Editing an antibody Fv against a bacterial Se/S carrier-like protein

The starting design is an antibody Fv modelled against a bacterial putative Se/S carrier protein-like domain-containing protein, possibly just one domain of it.

Target: MKVPMSVLLVYSTSHALRIEKMLKEREIPCRLVPVPRHLSSDCGTCVRFAASDSEAAKEAVDQSGIEIQGIFEV

Starting design: VH: QVQLVQSGAEVKKPGASVKVSCKASGYITKHDVINWVRQATGQGLEWMGWIFLNLDNAGYAQKFQGRVTMTRNTSISTAYMELSSLRSEDTAVYYCARFEEHGRSGYLAYWGQGTTVTVSS VL: QSVLTQPPSVSAAPGQKVTISCSGSSSDFEDMGVSWYQQLPGTAPKLLIYDNNKRPSGIPDRFSGSKSGTSATLGITGLQTGDEADYYCGTLGYDDQSTFVFGGGTKLTVL

A model of the two together, with the target as the first chain:
């Protein structure tokens, strides 16, 4: 069984850098990956993490005030 | 039109610290990210970290975590890299470079001239 | 850590064509955008190619890039002695050790 994953879509790679650092500081395993080809984004880079972490990631982003395009299970 | 001008060469003893500056000229946005890259003589390029020019936010390569500090002075468009507890293997040319993105690519579009740091006893 | 692999050296005569390969071990490599850098002796690196195959203004079209599957390639045609340099590929690292990664570099000798 493969682990369900989510991606967090951003407006720029710079936003992705900030978010990756923030999530890792909160001990949410994540990394930058290319945006999956079936998704549309303003930026070709996104942040990927386990789908079970999506709620924690959303809370972290909301607290930071960093704008995102959305979080999507892939 | 973007130019990155770095501070001059430094000679340091083991155990000291060095702080290299990188002044950006041209347009600066809230998305401007300066990367630091070093290169020992006859060796390849080694990425050290990034810093935003317009935000107190920086990230470091794992190898340098704990020894490197990147800061900036936004009002003069200048980024800084400070490396502490210097050793002879830190002898290298230190470059700053401005990150850009297009499509699925992030890349280092503009490079400073380099700052030679020599660590010798 | 995932490292971009380049041949350590290549050589060719003036006027000929040479290619320099860059391959990554990550399964995501096919979707990555690769950039190429030229470093002439004693100088800072300079961007030659971004997003696999795009040239910045001022880079002549005898420098080209392509990417297929597991490999990215820098092509240089009409070799000149002034092309003798080190060439690096680079990309976002997509790992937790480095945000950006370079290949080990390829020394081009023009004989």
């Amino acid at each position: 069984m493969k682990v369900p994953m989510s991606v967090l879509l951003v407006y720029s790679t710079s936003h992705a850098l900030r978010i990756e650092k923030m999530l890792k500081e909160r001990e949410i395993p994540c990394r930058l990956v290319p945006v999956p080809r079936h998704l549309s984004s303003d930026c070709g880079t996104c942040v990927r993490f386990a789908a079970s972490d999506s709620e924690a990631a959303k809370e972290a982003v909301d607290q930071s005030g960093i704008e995102i395009q959305g979080i999507f299970e892939v | 039109q973007v130019q990155l001008v770095q501070s001059g060469a430094e000679v340091k003893k083991p155990g000291a610290s060095v702080k290299v500056s990188c002044k950006a000229s041209g347009y600066i946005t809230k998305h401007d990210v300066i990367n630091w890259v070093r290169q020992a003589t006859g060796q390849g390029l080694e990425w050290m970290g990034w810093i935003f020019l317009n935000l107190d936010n920086a990230g470091y390569a794992q190898k340098f975590q704990g020894r490197v500090t990147m800061t900036r002075n936004t009002s003069i468009s200048t980024a800084y890299m400070e490396l502490s507890s210097l050793r002879s293997e830190d002898t290298a040319v230190y470059y700053c470079a401005r990150f850009e993105e297009h499509g699925r690519s992030g890349y280092l579009a503009y490079w400073g001239q380099g700052t030679t740091v020599t660590v010798s006893s | 850590q995932s490292v971009l692999t380049q041949p350590p050296s290549v050589s060719a005569a003036p006027g000929q064509k040479v290619t320099i390969s860059c391959s990554g071990s990550s399964s995501d490599f096919e979707d990555m955008g690769v950039s190429w850098y030229q470093q002439l002796p004693g100088t800072a690196p300079k961007l030659l190619i971004y997003d696999n195959n795009k040239r910045p203004s001022g880079i002549p079209d005898r420098f080209s890039g392509s990417k297929s599957g597991t490999s990215a390639t820098l092509g240089i045609t009409g070799l000149q002695t002034g092309d003798e340099a080190d060439y690096y590929c680079g990309t976002l690292g997509y790992d937790d050790q480095s945000t950006f990664v370079f290949g080990g570099g390829t020394k081009l000798t023009v004989l």

H: and L: mark the binder's heavy and light chains, and unprefixed residues are the target's. Numbering is sequential along each chain. The heavy chain lies along a target helix, with H:F99 and H:E101 at T13, H:W50 on L17, and H:F52 on S14 and R18. L:Y94 covers the strand from R31 to P34, while H:R104 and L:D31 reach the following loop. Every structure and outcome here is a computed prediction, not a laboratory measurement.

1. Would dropping H:L55Y from the panel mean missing a better binder? Result: No, it is predicted to bind about as well as the start, which remains the running best. Tyrosine rests against R18 just as leucine does, apparently trading one uncharged contact for another.

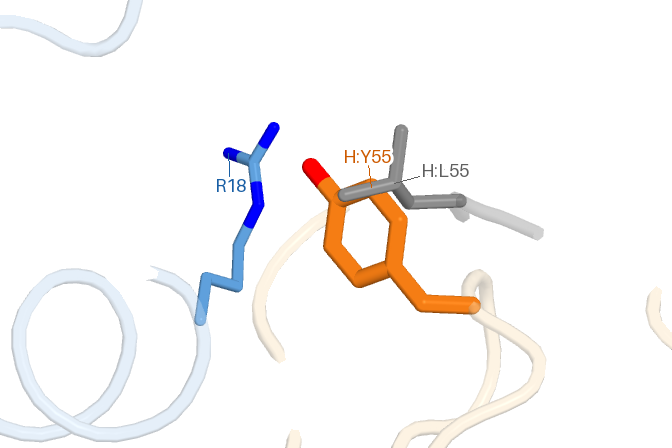
H:L55Y beside R18, with the old side chain gray, the new one orange and the target's residues blue. The close-ups each come from a single predicted structure, whose polar contacts are dashed; the description keeps to bonds found in a majority of the models.

2. Briefly, what does L:D95E do to binding? Result: It greatly impairs predicted binding. The aspartate only grazes E20 and R31, yet lengthening it by one carbon leaves the mutant without a reliable pose. Such faint contacts do not explain the loss.

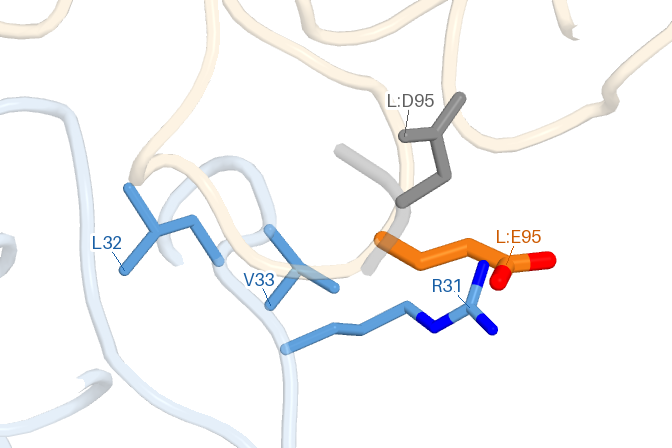
L:D95E laid onto the earlier pose, near R31, L32 and V33.

3. Assume H:A58V/L:E30A/L:M32D is introduced. Is binding predicted to drop? Result: Yes, steeply. Beforehand, the H:A58 backbone hydrogen-bonds to K21, while L:E30 brushes R37 and L:M32 brushes P34. The mutant's placement is uncertain. Removing an acid near arginine or adding one beside nonpolar proline could hurt, but the effects cannot be separated.

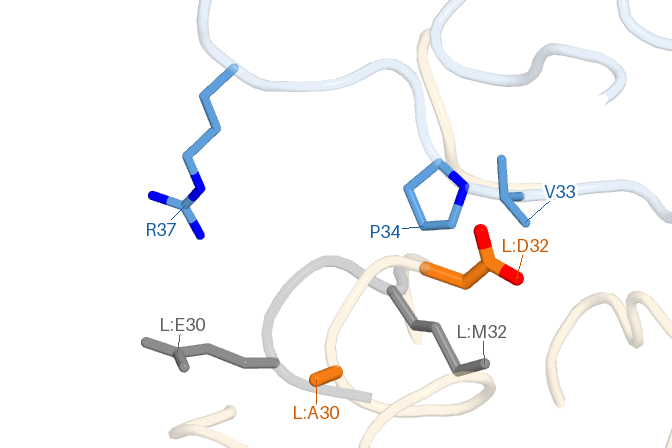
L:E30A/L:M32D laid onto the earlier pose, near V33, P34 and R37.

4. Would H:G59R/H:F99L/H:R104H count as affinity-maturing? Result: No, predicted affinity stays about flat, and the edits are not kept. In a shifted pose, H:R59 gains contact with L17 and a salt bridge to E20. H:H104 hydrogen-bonds to the backbone of L39 as well as V35. However, H:L99 largely loses touch with T13, and the L:D31 salt bridge to R37 disappears. Gains and losses seem to cancel.

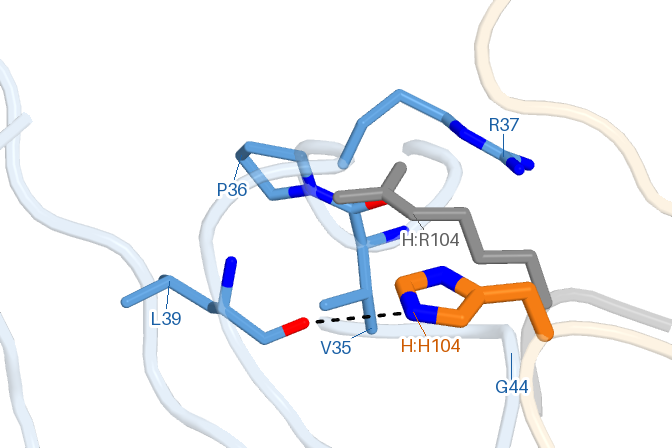
H:R104H near V35, R37 and L39, with the old binder laid onto the new pose.

5. Is H:F99R/H:R104S positive, negative or null for affinity? Result: Strongly negative, by prediction. No dependable pose emerges. A charge replaces the ring against T13, and serine may be too short to reach the V35 backbone as arginine and histidine do. Either edit could be responsible.

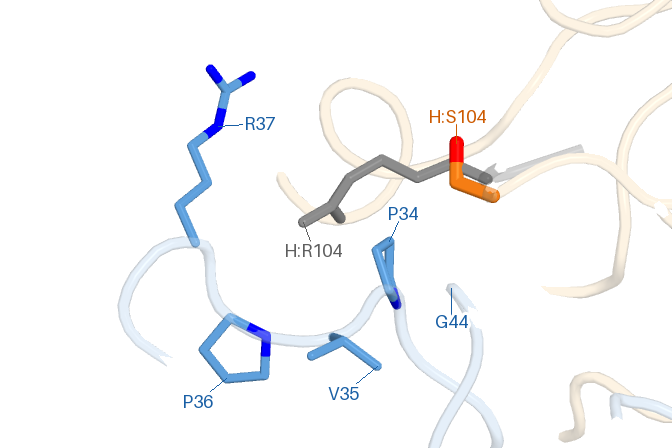
H:R104S laid onto the earlier pose, near V35, P36 and R37.

6. Is binding diminished in the H:V33N/L:Y94R/L:T99F mutant? Result: Yes, predicted binding is diminished. In the running best, H:V33 skims S14, L:Y94 lies across L32, V33 and P34, and L:T99 meets L17. Arginine may suit that nonpolar strand poorly, and phenylalanine may crowd L17, but the new pose is too uncertain to tell.

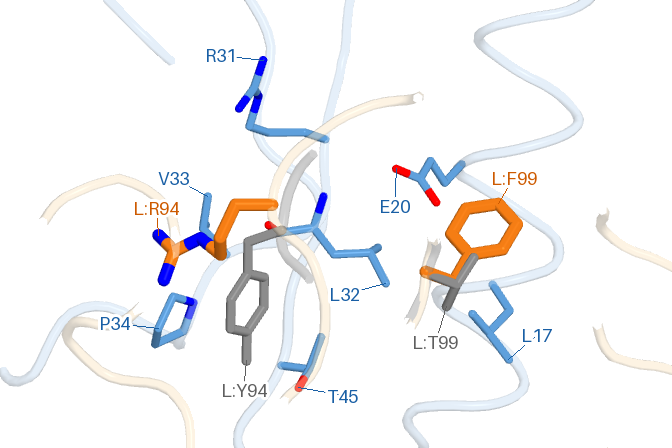
L:Y94R/L:T99F laid onto the earlier pose, near L17, L32, V33 and P34.

7. Would leaving out H:R104S/L:Y94T mean missing a better binder? Result: No, leave it out; predicted binding declines. Both edits shorten side chains that reach the target, one to V35 and one to the strand. Lost reach is a plausible cause, though the mutant cannot be placed with confidence.

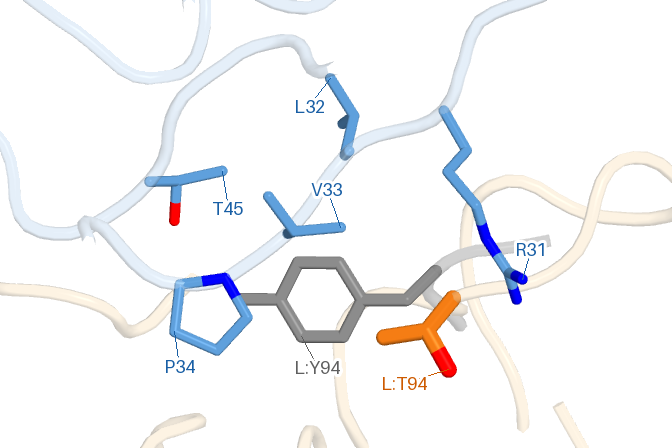
L:Y94T beside R31, L32, V33, P34 and T45.

8. In brief, how does L:Y94S/L:T99A affect binding? Result: It is predicted to impair it severely. Serine removes the ring covering the strand, and alanine trims a side chain touching L17. With no trustworthy pose, the loss of buried surface is only a likely explanation.

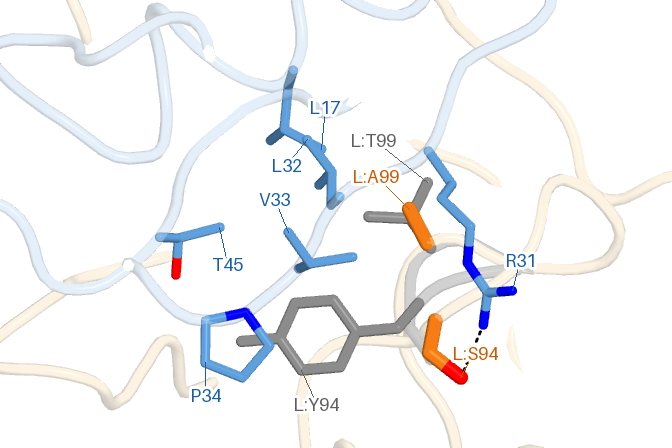
L:Y94S/L:T99A beside L17, L32, V33 and P34.

9. Suppose H:F52Y/H:F99N is introduced. Is binding expected to fall? Result: Yes, it is predicted to fall sharply. The original rings press against the helix, H:F52 at S14 and R18 and H:F99 at T13. Both edits add polar groups that may be costly to bury, although the mutant's contacts are unresolved.

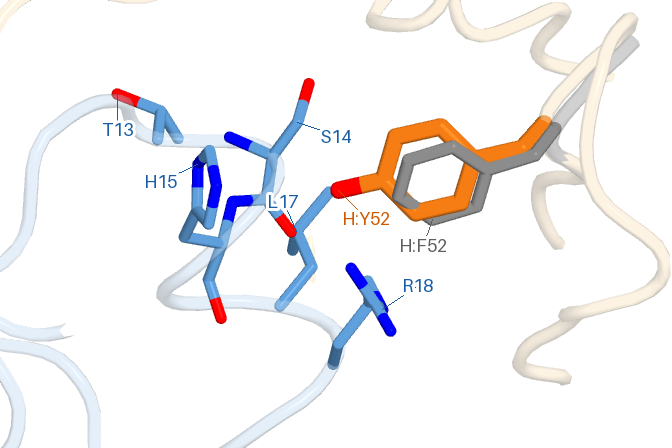
H:F52Y laid onto the earlier pose, near S14, L17 and R18.

10. Would H:V33T/L:L92I/L:D96K mature affinity? Result: No, it erodes predicted affinity, so the start is still the running best. L:L92 sits against T13, while H:V33 and L:D96 only just reach S14 and K24, respectively. The mutant has no clear pose. Isoleucine's different branching might fit T13 less well, or the new lysine might repel K24.

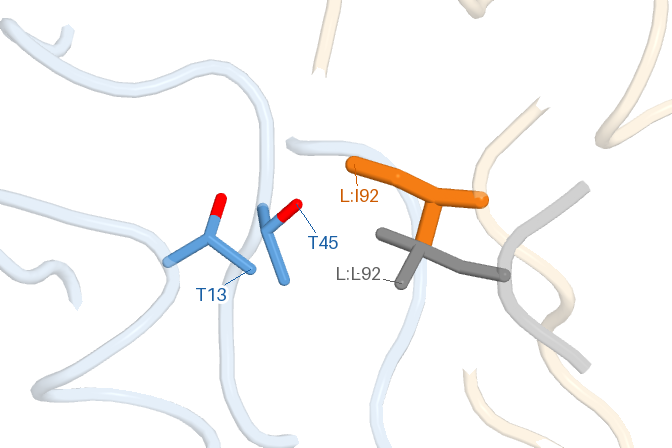
L:L92I beside T13 and T45.

11. How does H:H31D/H:V33T/L:Y94F rate for affinity: positive, negative or null? Result: Positive, by prediction, and it becomes the running best. Where histidine merely grazes S14, H:D31 forms a salt bridge with R18, a hydrogen bond to H15 and another from its backbone to S14. H:T33 stays marginal, and L:F94 keeps a ring on the strand while also touching T45. The new charge pair is a plausible source of the gain, but no edit is tested alone.

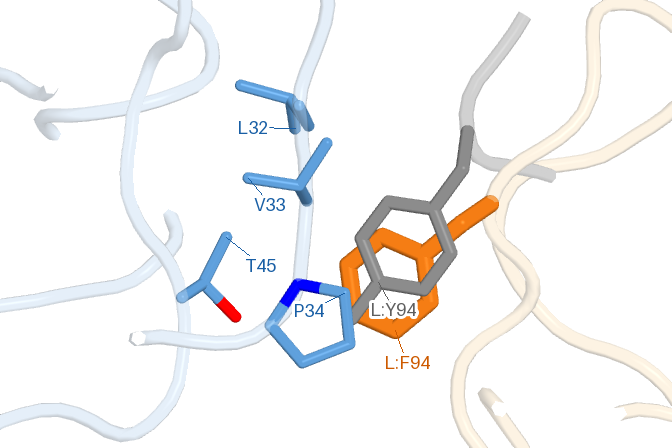
L:Y94F beside L32, V33, P34 and T45.

12. Is binding diminished when H:L55E is added? Result: No, predicted binding is enhanced, and this mutant is the new running best. Leucine only leans on R18, whereas glutamate forms a salt bridge with it, though H:D31 loses its bond to H15. Since tyrosine here makes little difference to the start, negative charge probably matters more than bulk.

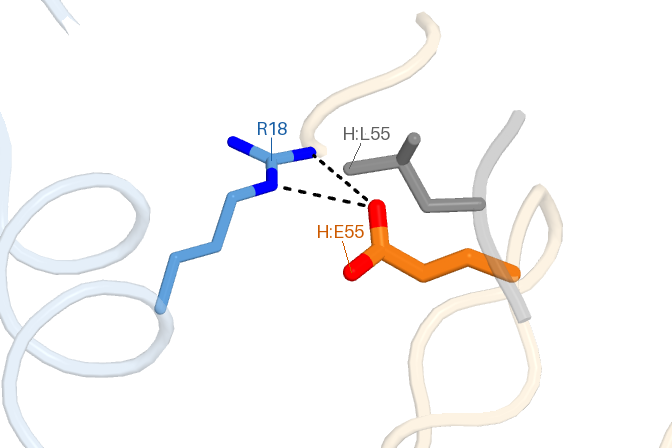
H:L55E beside R18.

13. Would skipping L:F94W mean overlooking a better binder? Result: No, skip it; modelled binding declines. Tryptophan keeps the backbone hydrogen bond to R31 but loses phenylalanine's packing against L32, V33, P34 and T45, and L:D28 comes off P34. The site appears to fit a single ring better than a fused pair.

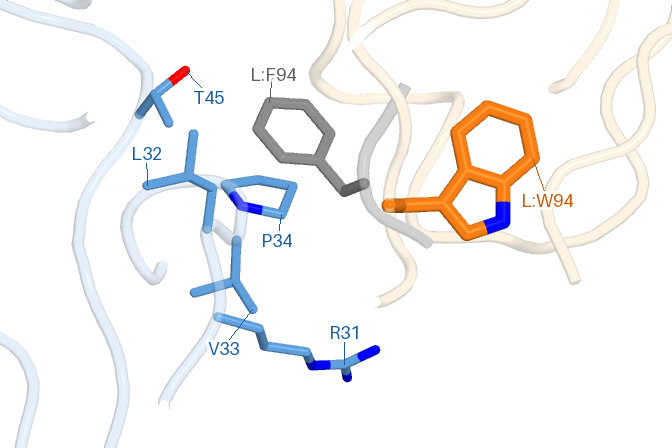
L:F94W beside R31, L32, V33, P34 and T45.

14. Briefly, what does L:F94Y/L:S98L do to binding? Result: It greatly improves predicted binding, and both edits join the running best. The restored tyrosine keeps the strand contacts and adds a hydrogen bond to T45. L:S98 has no consistent contact, but leucine reaches L17 and L32, plausibly burying a hydrophobic patch between helix and strand. The backbones of H:D56, L:E30 and L:D95 also gain bonds to K21, R37 and R31, respectively. Neither edit can take sole credit.

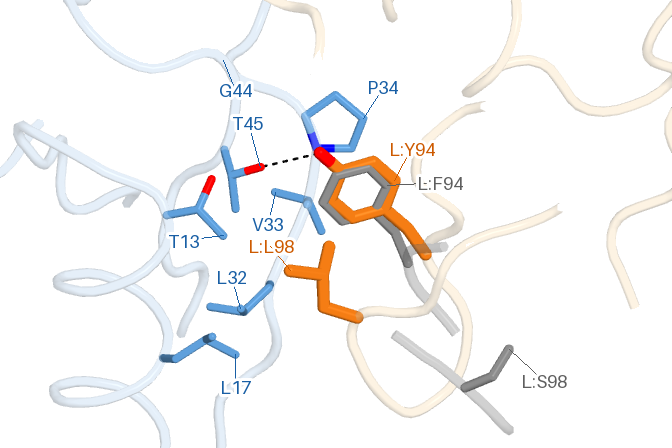
L:F94Y/L:S98L beside L17, L32, P34 and T45.

15. Assume H:R104P/L:D95E is introduced. Is binding predicted to drop? Result: Yes, by a large margin, so the running best stands. Proline has no hydrogen-bond donor and loses arginine's hold on V35, only brushing D42 and G44. L:E30 loses its bond to R37, and L:M32 leaves P34. L:E95 keeps its backbone bond to R31, but that edit alone badly hurts the start, so proline may not be the whole cause.

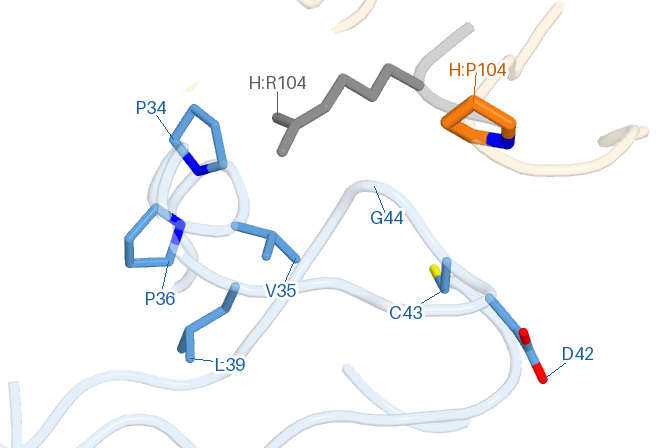
H:R104P beside V35, D42 and G44.

The best design overall is mutant 14, predicted to bind far better than the start. It carries H:H31D/H:V33T/H:L55E/L:S98L.

Final design: VH: QVQLVQSGAEVKKPGASVKVSCKASGYITKDDTINWVRQATGQGLEWMGWIFLNEDNAGYAQKFQGRVTMTRNTSISTAYMELSSLRSEDTAVYYCARFEEHGRSGYLAYWGQGTTVTVSS VL: QSVLTQPPSVSAAPGQKVTISCSGSSSDFEDMGVSWYQQLPGTAPKLLIYDNNKRPSGIPDRFSGSKSGTSATLGITGLQTGDEADYYCGTLGYDDQLTFVFGGGTKLTVL

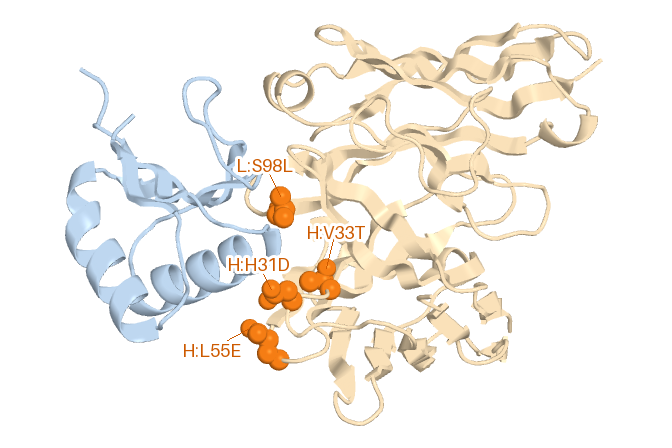
The final complex, with the target pale blue, the binder pale orange and side chains that differ from the start as orange spheres.

What does this target want from a binder? Along the helix, the predictions favor acids at H:31 and H:55 to pair with R18, alongside the aromatic H:W50, H:F52 and H:F99 and the hydrogen bonds from H:E101 to T13. Along the strand, they favor a single aromatic ring at L:94, best as tyrosine together with a leucine at L:98 spanning L17 and L32. At the loop, they favor a donor at H:104 long enough to reach the V35 backbone, with L:D31 paired to R37.

The predictions argue directly against tryptophan at L:94 and glutamate at L:95. Less certainly, because those edits come in combinations, they also disfavor small or charged residues at L:94, polar or charged ones at H:99, and serine or proline at H:104.